# A nanobody against a LexA-type protein

## The starting interface

Our target was a LexA repressor DNA-binding domain-containing protein, and our binder a nanobody.

Target: MGKNNREKNPFTRLQGQYLAYIAMYTKLHRRPPAEADLQKFFGVTPPSVHDMILTLEKRGLISRTPGRARAIEVLVPQDQLPALD

Starting nanobody: QVQLVESGGGLVQAGGSLRLSCAASGSVSRIYIYGWYRQAPGKERELVAAIRRLRNFTYYADSVKGRFTISRDNAKNTVYLQMNSLKPEDTAVYYCAAYYKNGNDGYWGQGTQVTVSS

Predicted starting complex, target first:
């Protein structure tokens, strides 16, 4: 089984919103967001953002360089990301 | 490809208002998001506001929140920046940009000067 795994949604709704925002932020600012930019946009605490970033990394949806700010890259093609709400 | 033409800049006293327009032509149906940017002398170009072409999403830089309003008229393929309560710090060349969903390169206008005197 698993023949159509590209048709399954590989991320939750909230994860998709994070990915969409990271991609759009990078487009608009020509650099990735810092975690503080995500805290501000989503209205959540620093630990909540950090936990989400680690989850996205663990699931292979982003890459990051530990210890470096603004070192997030979305690995999902932009045409497969949901619209940002 | 997209062509963008800004208008509406000028000289205004502090506390005044200006409305910038950006008319888009060419392959406008593929535009995902518009942005207004500004570049003051000796500073880097910064994003001021952005609006999705087909959704109600807007973004504002902290320095302009509550004073500037971005809007669009898709029938005219035009995006606007209403600038109220202008401060000398808002003096800059203002640029309109448009982006497709895919890719990070944008299309840019030539800019319009806004000068706020005190």
């Amino acid at each position: 089984m698993g023949k159509n795994n590209r048709e399954k949604n590989p991320f939750t709704r909230l994860q998709g919103q994070y990915l969409a925002y990271i991609a759009m932020y990078t487009k608009l600012h020509r650099r990735p967001p810092a975690e503080a930019d995500l805290q501000k946009f989503f209205g959540v605490t620093p630990p909540s953002v950090h936990d989400m970033i680690l989850t996205l990394e663990k699931r292979g949806l982003i890459s990051r360089t530990p210890g470096r700010a603004r070192a997030i890259e979305v690995l999902v093609p932009q045409d497969q990301l949901p619209a940002l709400d | 490809q997209v062509q963008l033409v800004e208008s509406g800049g000028g000289l205004v006293q502090a506390g005044g208002s200006l409305r910038l327009s950006c008319a888009a032509s060419g392959s406008v149906s593929r535009i995902y998001i518009y942005g207004w940017y500004r570049q003051a002398p000796g500073k880097e170009r910064e994003l001021v506001a952005a609006i999705r072409r087909l959704r109600n999403f807007t973004y504002y830089a902290d320095s302009v929140k509550g004073r500037f309003t971005i809007s669009r008229d898709n029938a005219k393929n035009t995006v606007y920046l209403q600038m109220n309560s202008l401060k000398p710090e808002d003096t800059a060349v203002y640029y309109c940009a448009a982006y497709y969903k895919n890719g990070n390169d944008g299309y840019w206008g030539q800019g319009t000067q806004v000068t706020v005197s005190s």

Numbering runs sequentially along each chain, without an antibody scheme. Every structure, and the effect of every replacement, was computed rather than measured.

The nanobody began over a helical stretch of the target. Its Ile33, Leu47, Ala50 and Tyr99 surrounded target Leu28, whose backbone accepted a hydrogen bond from binder Tyr37. Phe57 in CDR2 lay against target Met24, Phe41 and Leu84, while the CDR3 backbone hydrogen-bonded to target Lys27. Framework Asp62 formed a salt bridge with target Lys40.

All replacements were in the nanobody, and each variant was compared with the parent sequence, the best design up to that point.

## The three binding loops

Introduced into this binder, Y32P was a large setback for predicted binding. Tyr32 in CDR1 had only grazed target Leu84, yet with proline no reliable pose emerged. So marginal a contact hardly explains that; perhaps proline's constrained backbone distorted the loop.

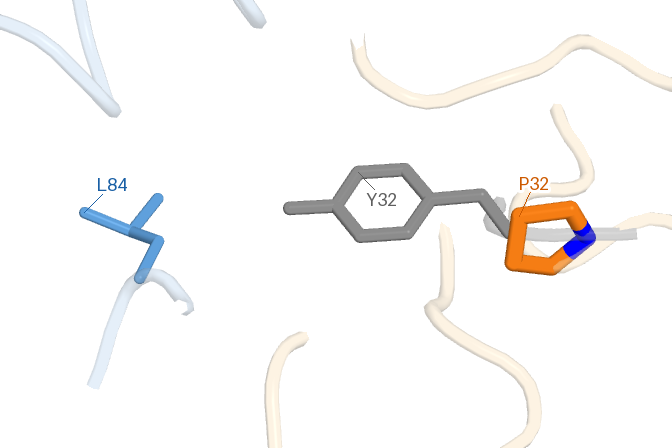
Y32P, laid onto the parent's pose near target Leu84, with the old side chain gray, the new one orange and the target blue. Here and below, any dashes link polar atoms that lie close in one sampled model; the text follows the consensus of the predictions, so the two can differ.

When N56S, Y99F and K101Y were introduced together, predicted binding was weakened. Position 56 had no lasting contact either way. In CDR3, Phe99 kept target Lys27 but lost Leu28, and Tyr101 traded hydrogen bonds with target Lys27 and Leu81 for bonds with Gln78. Those losses may have mattered, but we could not single out one replacement.

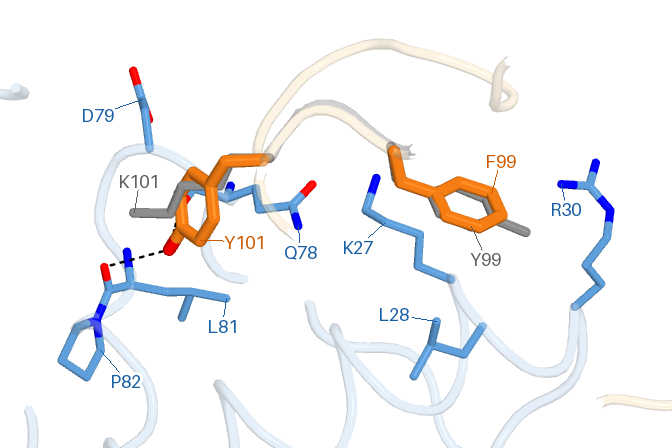
K101Y and Y99F with target Lys27, Leu28, Gln78 and Leu81.

Following F57L, Y59T and K101L, the binder was expected to hold about as tightly as the parent sequence. Leu57 retained target Phe41 and Leu84 but missed Met24, Thr59 left target His29, and Leu101 lost the lysine's hydrogen bonds. Binder Tyr32 gained contacts with target Ala83 and Leu84, possibly compensating. The parent stayed.

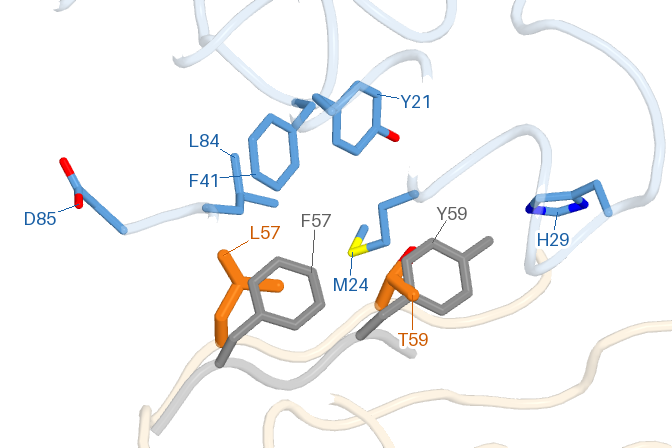
F57L and Y59T with target Met24, His29, Phe41 and Leu84.

The variant with F57L, G103E and N104T was modelled as a roughly equal binder, and was not kept. Leu57 again missed target Met24, and Tyr32 again reached Ala83 and Leu84. Glu103 preserved the backbone bond to target Lys27, while Thr104 only brushed Lys27 and Gln78. Leucine, hydrophobic like phenylalanine, seemed tolerable at 57 in this company.

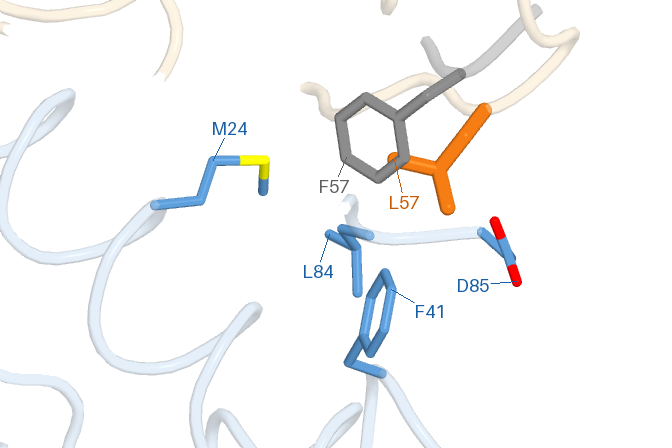
F57L with target Met24, Phe41 and Leu84.

## Around target Met24 and Leu28

The predicted grip of the I33T variant loosened sharply. Ile33 in CDR1 had nestled against target Met24 and Leu28; with threonine, the nanobody found no convincing position. Presumably a hydroxyl was costly among these nonpolar side chains, where it would shed water without gaining a partner.

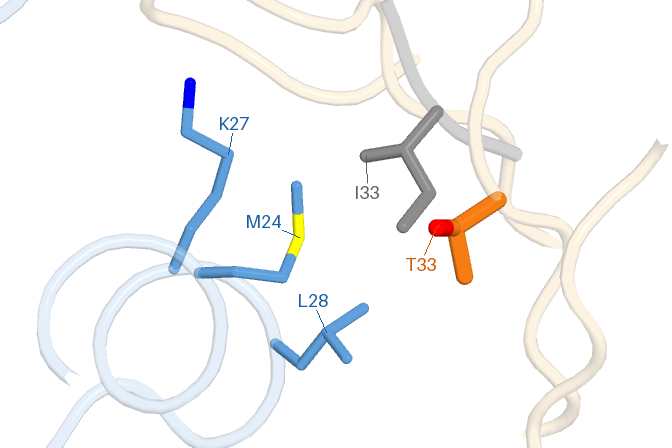
I33T with target Met24, Lys27 and Leu28.

It seemed that A50G left predicted affinity lower. The methyl group of Ala50 in CDR2 had touched target Leu28, and glycine made no sustained contact. Even that small group probably filled useful space.

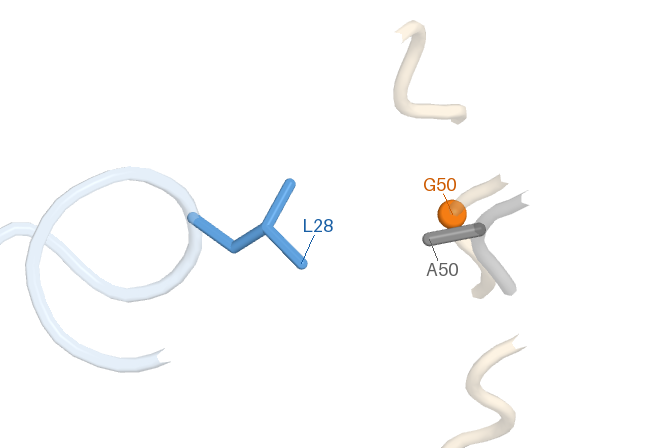
A50G beside target Leu28.

Together, F57I, G103A and N104T were a major setback for modelled binding. No dependable pose remained to show the fate of the contacts with target Phe41, Lys27 and Gln78. Thr104 had already appeared in a neutral variant, so suspicion fell on isoleucine's branching near the backbone or on Ala103, though neither was isolated.

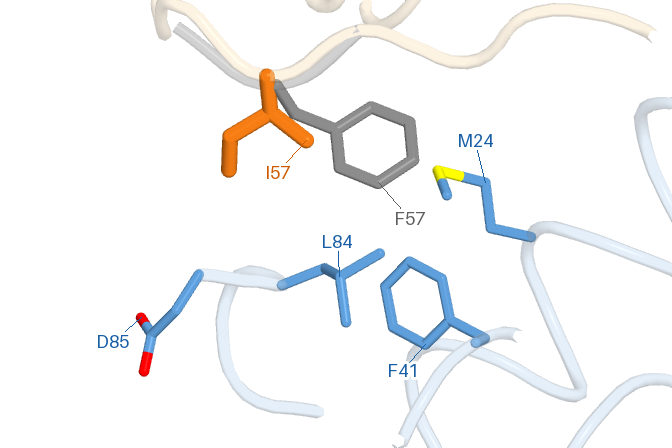
F57I, laid onto the parent's pose, with target Met24, Phe41 and Leu84.

When I33W, N102L and N104Y were introduced, predicted binding was greatly weakened, and the pose became uncertain. Tryptophan may have been too bulky beside target Met24 and Leu28. However, the variant also removed the asparagines that had hydrogen-bonded to target Asp79 and Gln78, so the cause was ambiguous.

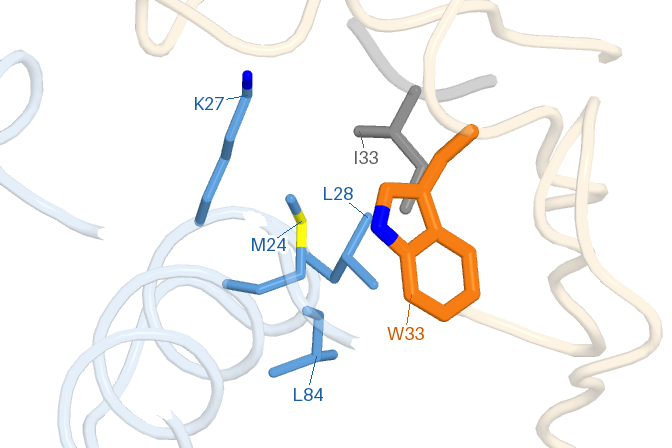
I33W with target Met24, Lys27 and Leu28.

Following I33S, F57L and Y59T, the binder was expected to hold far less tightly. No trustworthy pose emerged. The latter two replacements had been tolerated together alongside K101L, which pointed toward Ser33: like threonine, it offered a hydroxyl where isoleucine had covered target Met24 and Leu28.

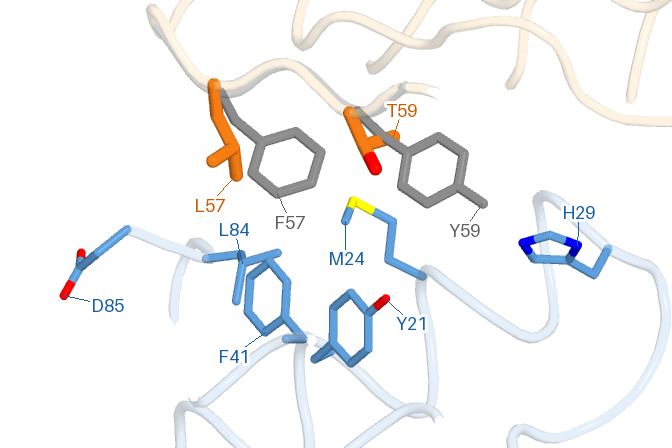
F57L and Y59T, laid onto the parent's pose, with target Met24, His29 and Phe41.

## CDR2 and its neighbours

On its own, Y59T made a weaker binder in the prediction. Tyr59 had only skimmed target His29, whereas threonine hydrogen-bonded to it. Meanwhile, binder Asp62 lost its salt bridge to Lys40, Phe57 lost Leu84, and Lys101 lost its backbone bond to Lys27, though it gained Ala83. A new hydrogen bond apparently did not repay those shifts elsewhere.

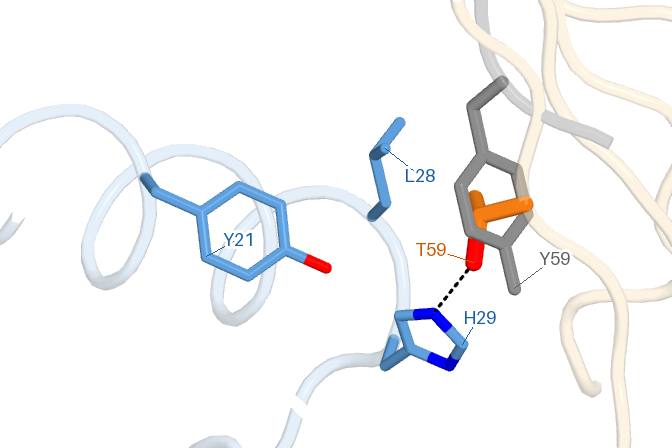
Y59T with target Tyr21, Leu28 and His29.

With I33V, Y99F and G103S, the predicted grip tightened. Val33 still met target Met24 and Leu28, Phe99 met Lys27 and Leu28, and Ser103 kept the backbone bond to Lys27. Binder Asn104 added a hydrogen bond to that lysine. No replacement could claim the credit alone, but notice that valine resembles threonine in shape without the hydroxyl, supporting a need for nonpolar character at 33. This variant became the parent sequence.

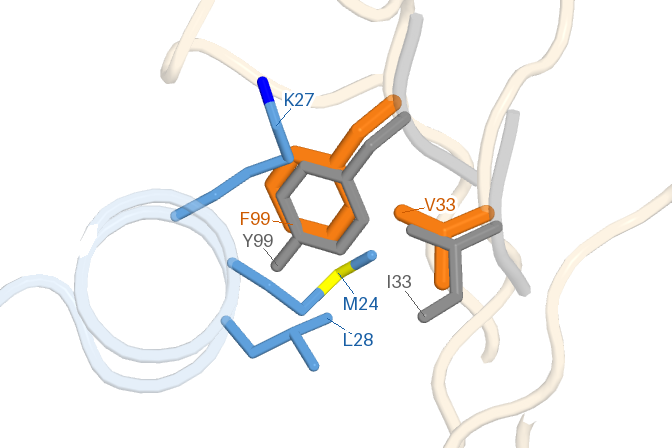
I33V and Y99F with target Met24, Lys27 and Leu28.

R52T appeared to leave computed affinity higher. Arg52 in CDR2 had leaned on target Met24, which threonine scarcely reached, and binder Arg55 now settled against target Ala83. Removing a long, charged side chain may have let the loop sit more comfortably. We carried Thr52 forward in the new parent sequence.

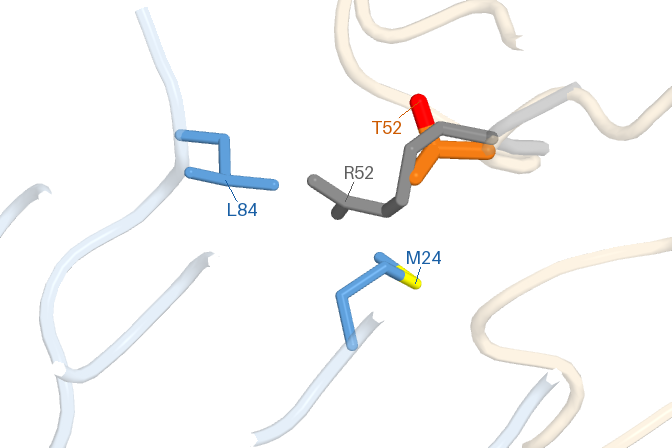
R52T with target Met24 and Leu84.

## CDR3 and target Lys27

Introduced together, A50F, S103D and N104H were a severe setback for predicted binding. Phe50 reached beyond target Leu28 to Tyr21 and Met24, and Asp103 kept the backbone bond to Lys27. His104, however, lost the hydrogen bonds to Lys27 and Gln78, while binder Tyr32 and Arg55 left Lys27 and Ala83, respectively. Either crowding at 50 or the changes in CDR3 could have been responsible.

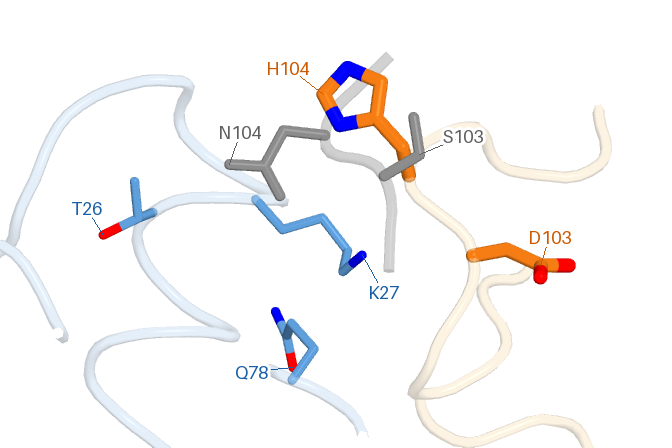
N104H and S103D with target Thr26, Lys27 and Gln78.

When N104R was introduced alone, modelled binding was weakened. Asn104 had rested against target Lys27 and hydrogen-bonded to it and Gln78. Arginine gave these up for a backbone bond to target Arg30, which also formed a salt bridge with binder Asp105. A short, neutral polar group probably suited this positively charged neighbourhood better.

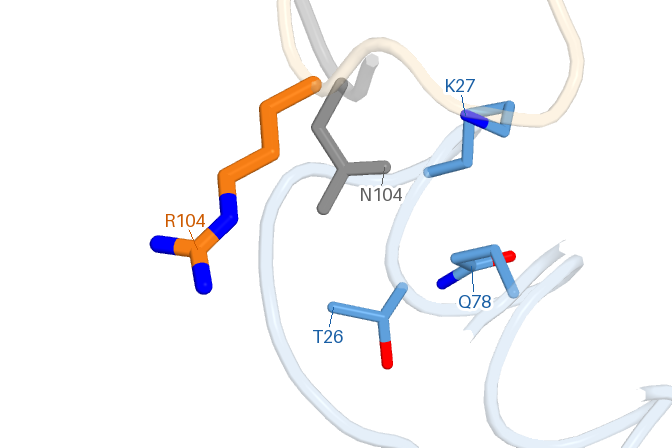
N104R with target Thr26, Lys27 and Gln78.

## The aromatic patch and the rim

Following F57D, the binder was expected to hold much less tightly. Phe57 in this parent touched target Tyr21, Met24, Phe41 and Leu84; aspartate left no credible pose. A small, charged side chain was presumably unable to cover that hydrophobic patch, and costly to bury there.

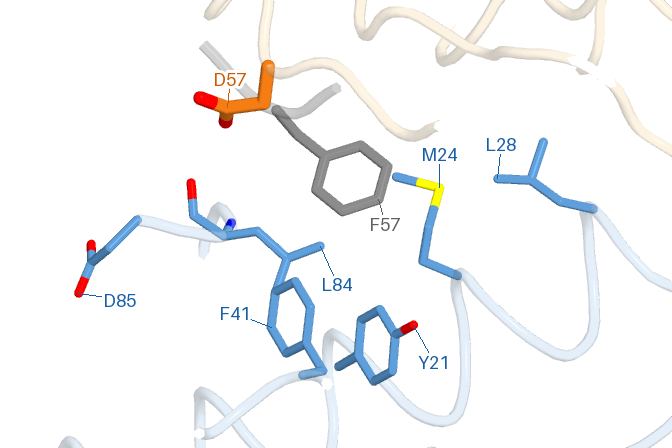
F57D, laid onto the parent's pose, with target Tyr21, Met24, Phe41 and Leu84.

The variant combining Y32E, R55T and S103M was predicted to be a weaker binder. Glu32 kept target Met24 and formed a salt bridge with Lys27, and Thr55 exchanged Ala83 for a bond to the Leu84 backbone. But Met103 lost the backbone bond to Lys27, and binder Asn104 lost that lysine too. The salt bridge seemingly could not replace this network.

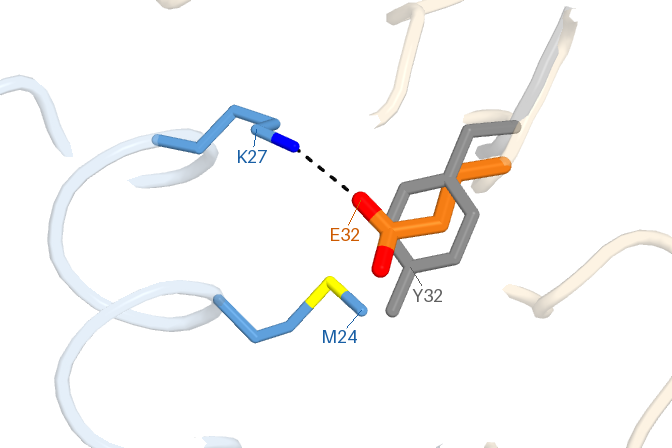
Y32E with target Met24 and Lys27.

With T52Y, Y100T and K101R, the computed grip loosened. Tyr52 reached target Tyr21 and Phe41, while binder Phe57 lost Tyr21 and Arg55 lost Ala83. Thr100 lacked the backbone bond to target Lys27, and Arg101 bonded to Lys27 and Gln78 but left Asp79 and Leu81. Bulk at 52 may have displaced its neighbours, although the CDR3 replacements could equally explain the result.

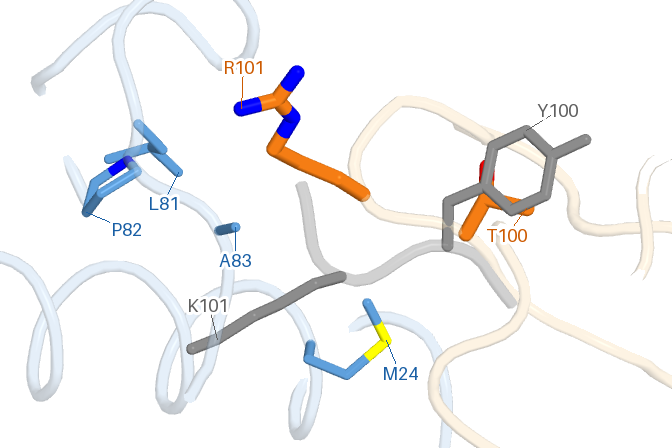
K101R and Y100T, with the parent laid onto the new pose, near target Met24, Leu81 and Ala83.

## The whole interface

The best design carried I33V, R52T, Y99F and G103S. It was predicted to bind far better than the starting nanobody, with a confidently modelled interface.

Final nanobody: QVQLVESGGGLVQAGGSLRLSCAASGSVSRIYVYGWYRQAPGKERELVAAITRLRNFTYYADSVKGRFTISRDNAKNTVYLQMNSLKPEDTAVYYCAAFYKNSNDGYWGQGTQVTVSS

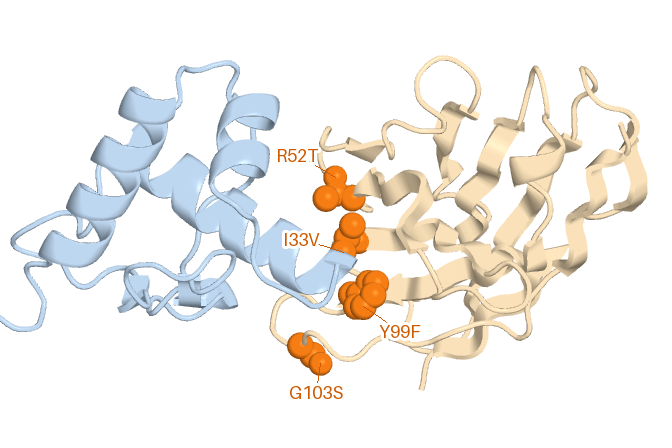
The final complex, with the target pale blue, the binder pale orange and the replaced side chains as orange spheres.

So what did this target want? The predictions favored nonpolar cover for its Met24 and Leu28: valine or isoleucine at binder position 33, alanine at 50 and an aromatic ring at 99, supported by Leu47 and Tyr37. The patch around target Phe41 called for a hydrophobic residue at 57, with phenylalanine retained and leucine tolerated in some combinations. Nearby, they favored a small threonine at 52, and tyrosine at 32 and 59.

Along target Lys27, they favored backbone hydrogen bonds from binder positions 100, 101 and 103, with Lys101 reaching Leu81 and Asn104 linking Lys27 to Gln78.

They argued against proline at 32, a hydroxyl at 33, glycine at 50, aspartate at 57 and arginine at 104. Large rings at 33, 50 and 52 were also suspect, though tested only in combinations. Finally, a new hydrogen bond or salt bridge was no guarantee of better predicted binding when established contacts were lost along the way.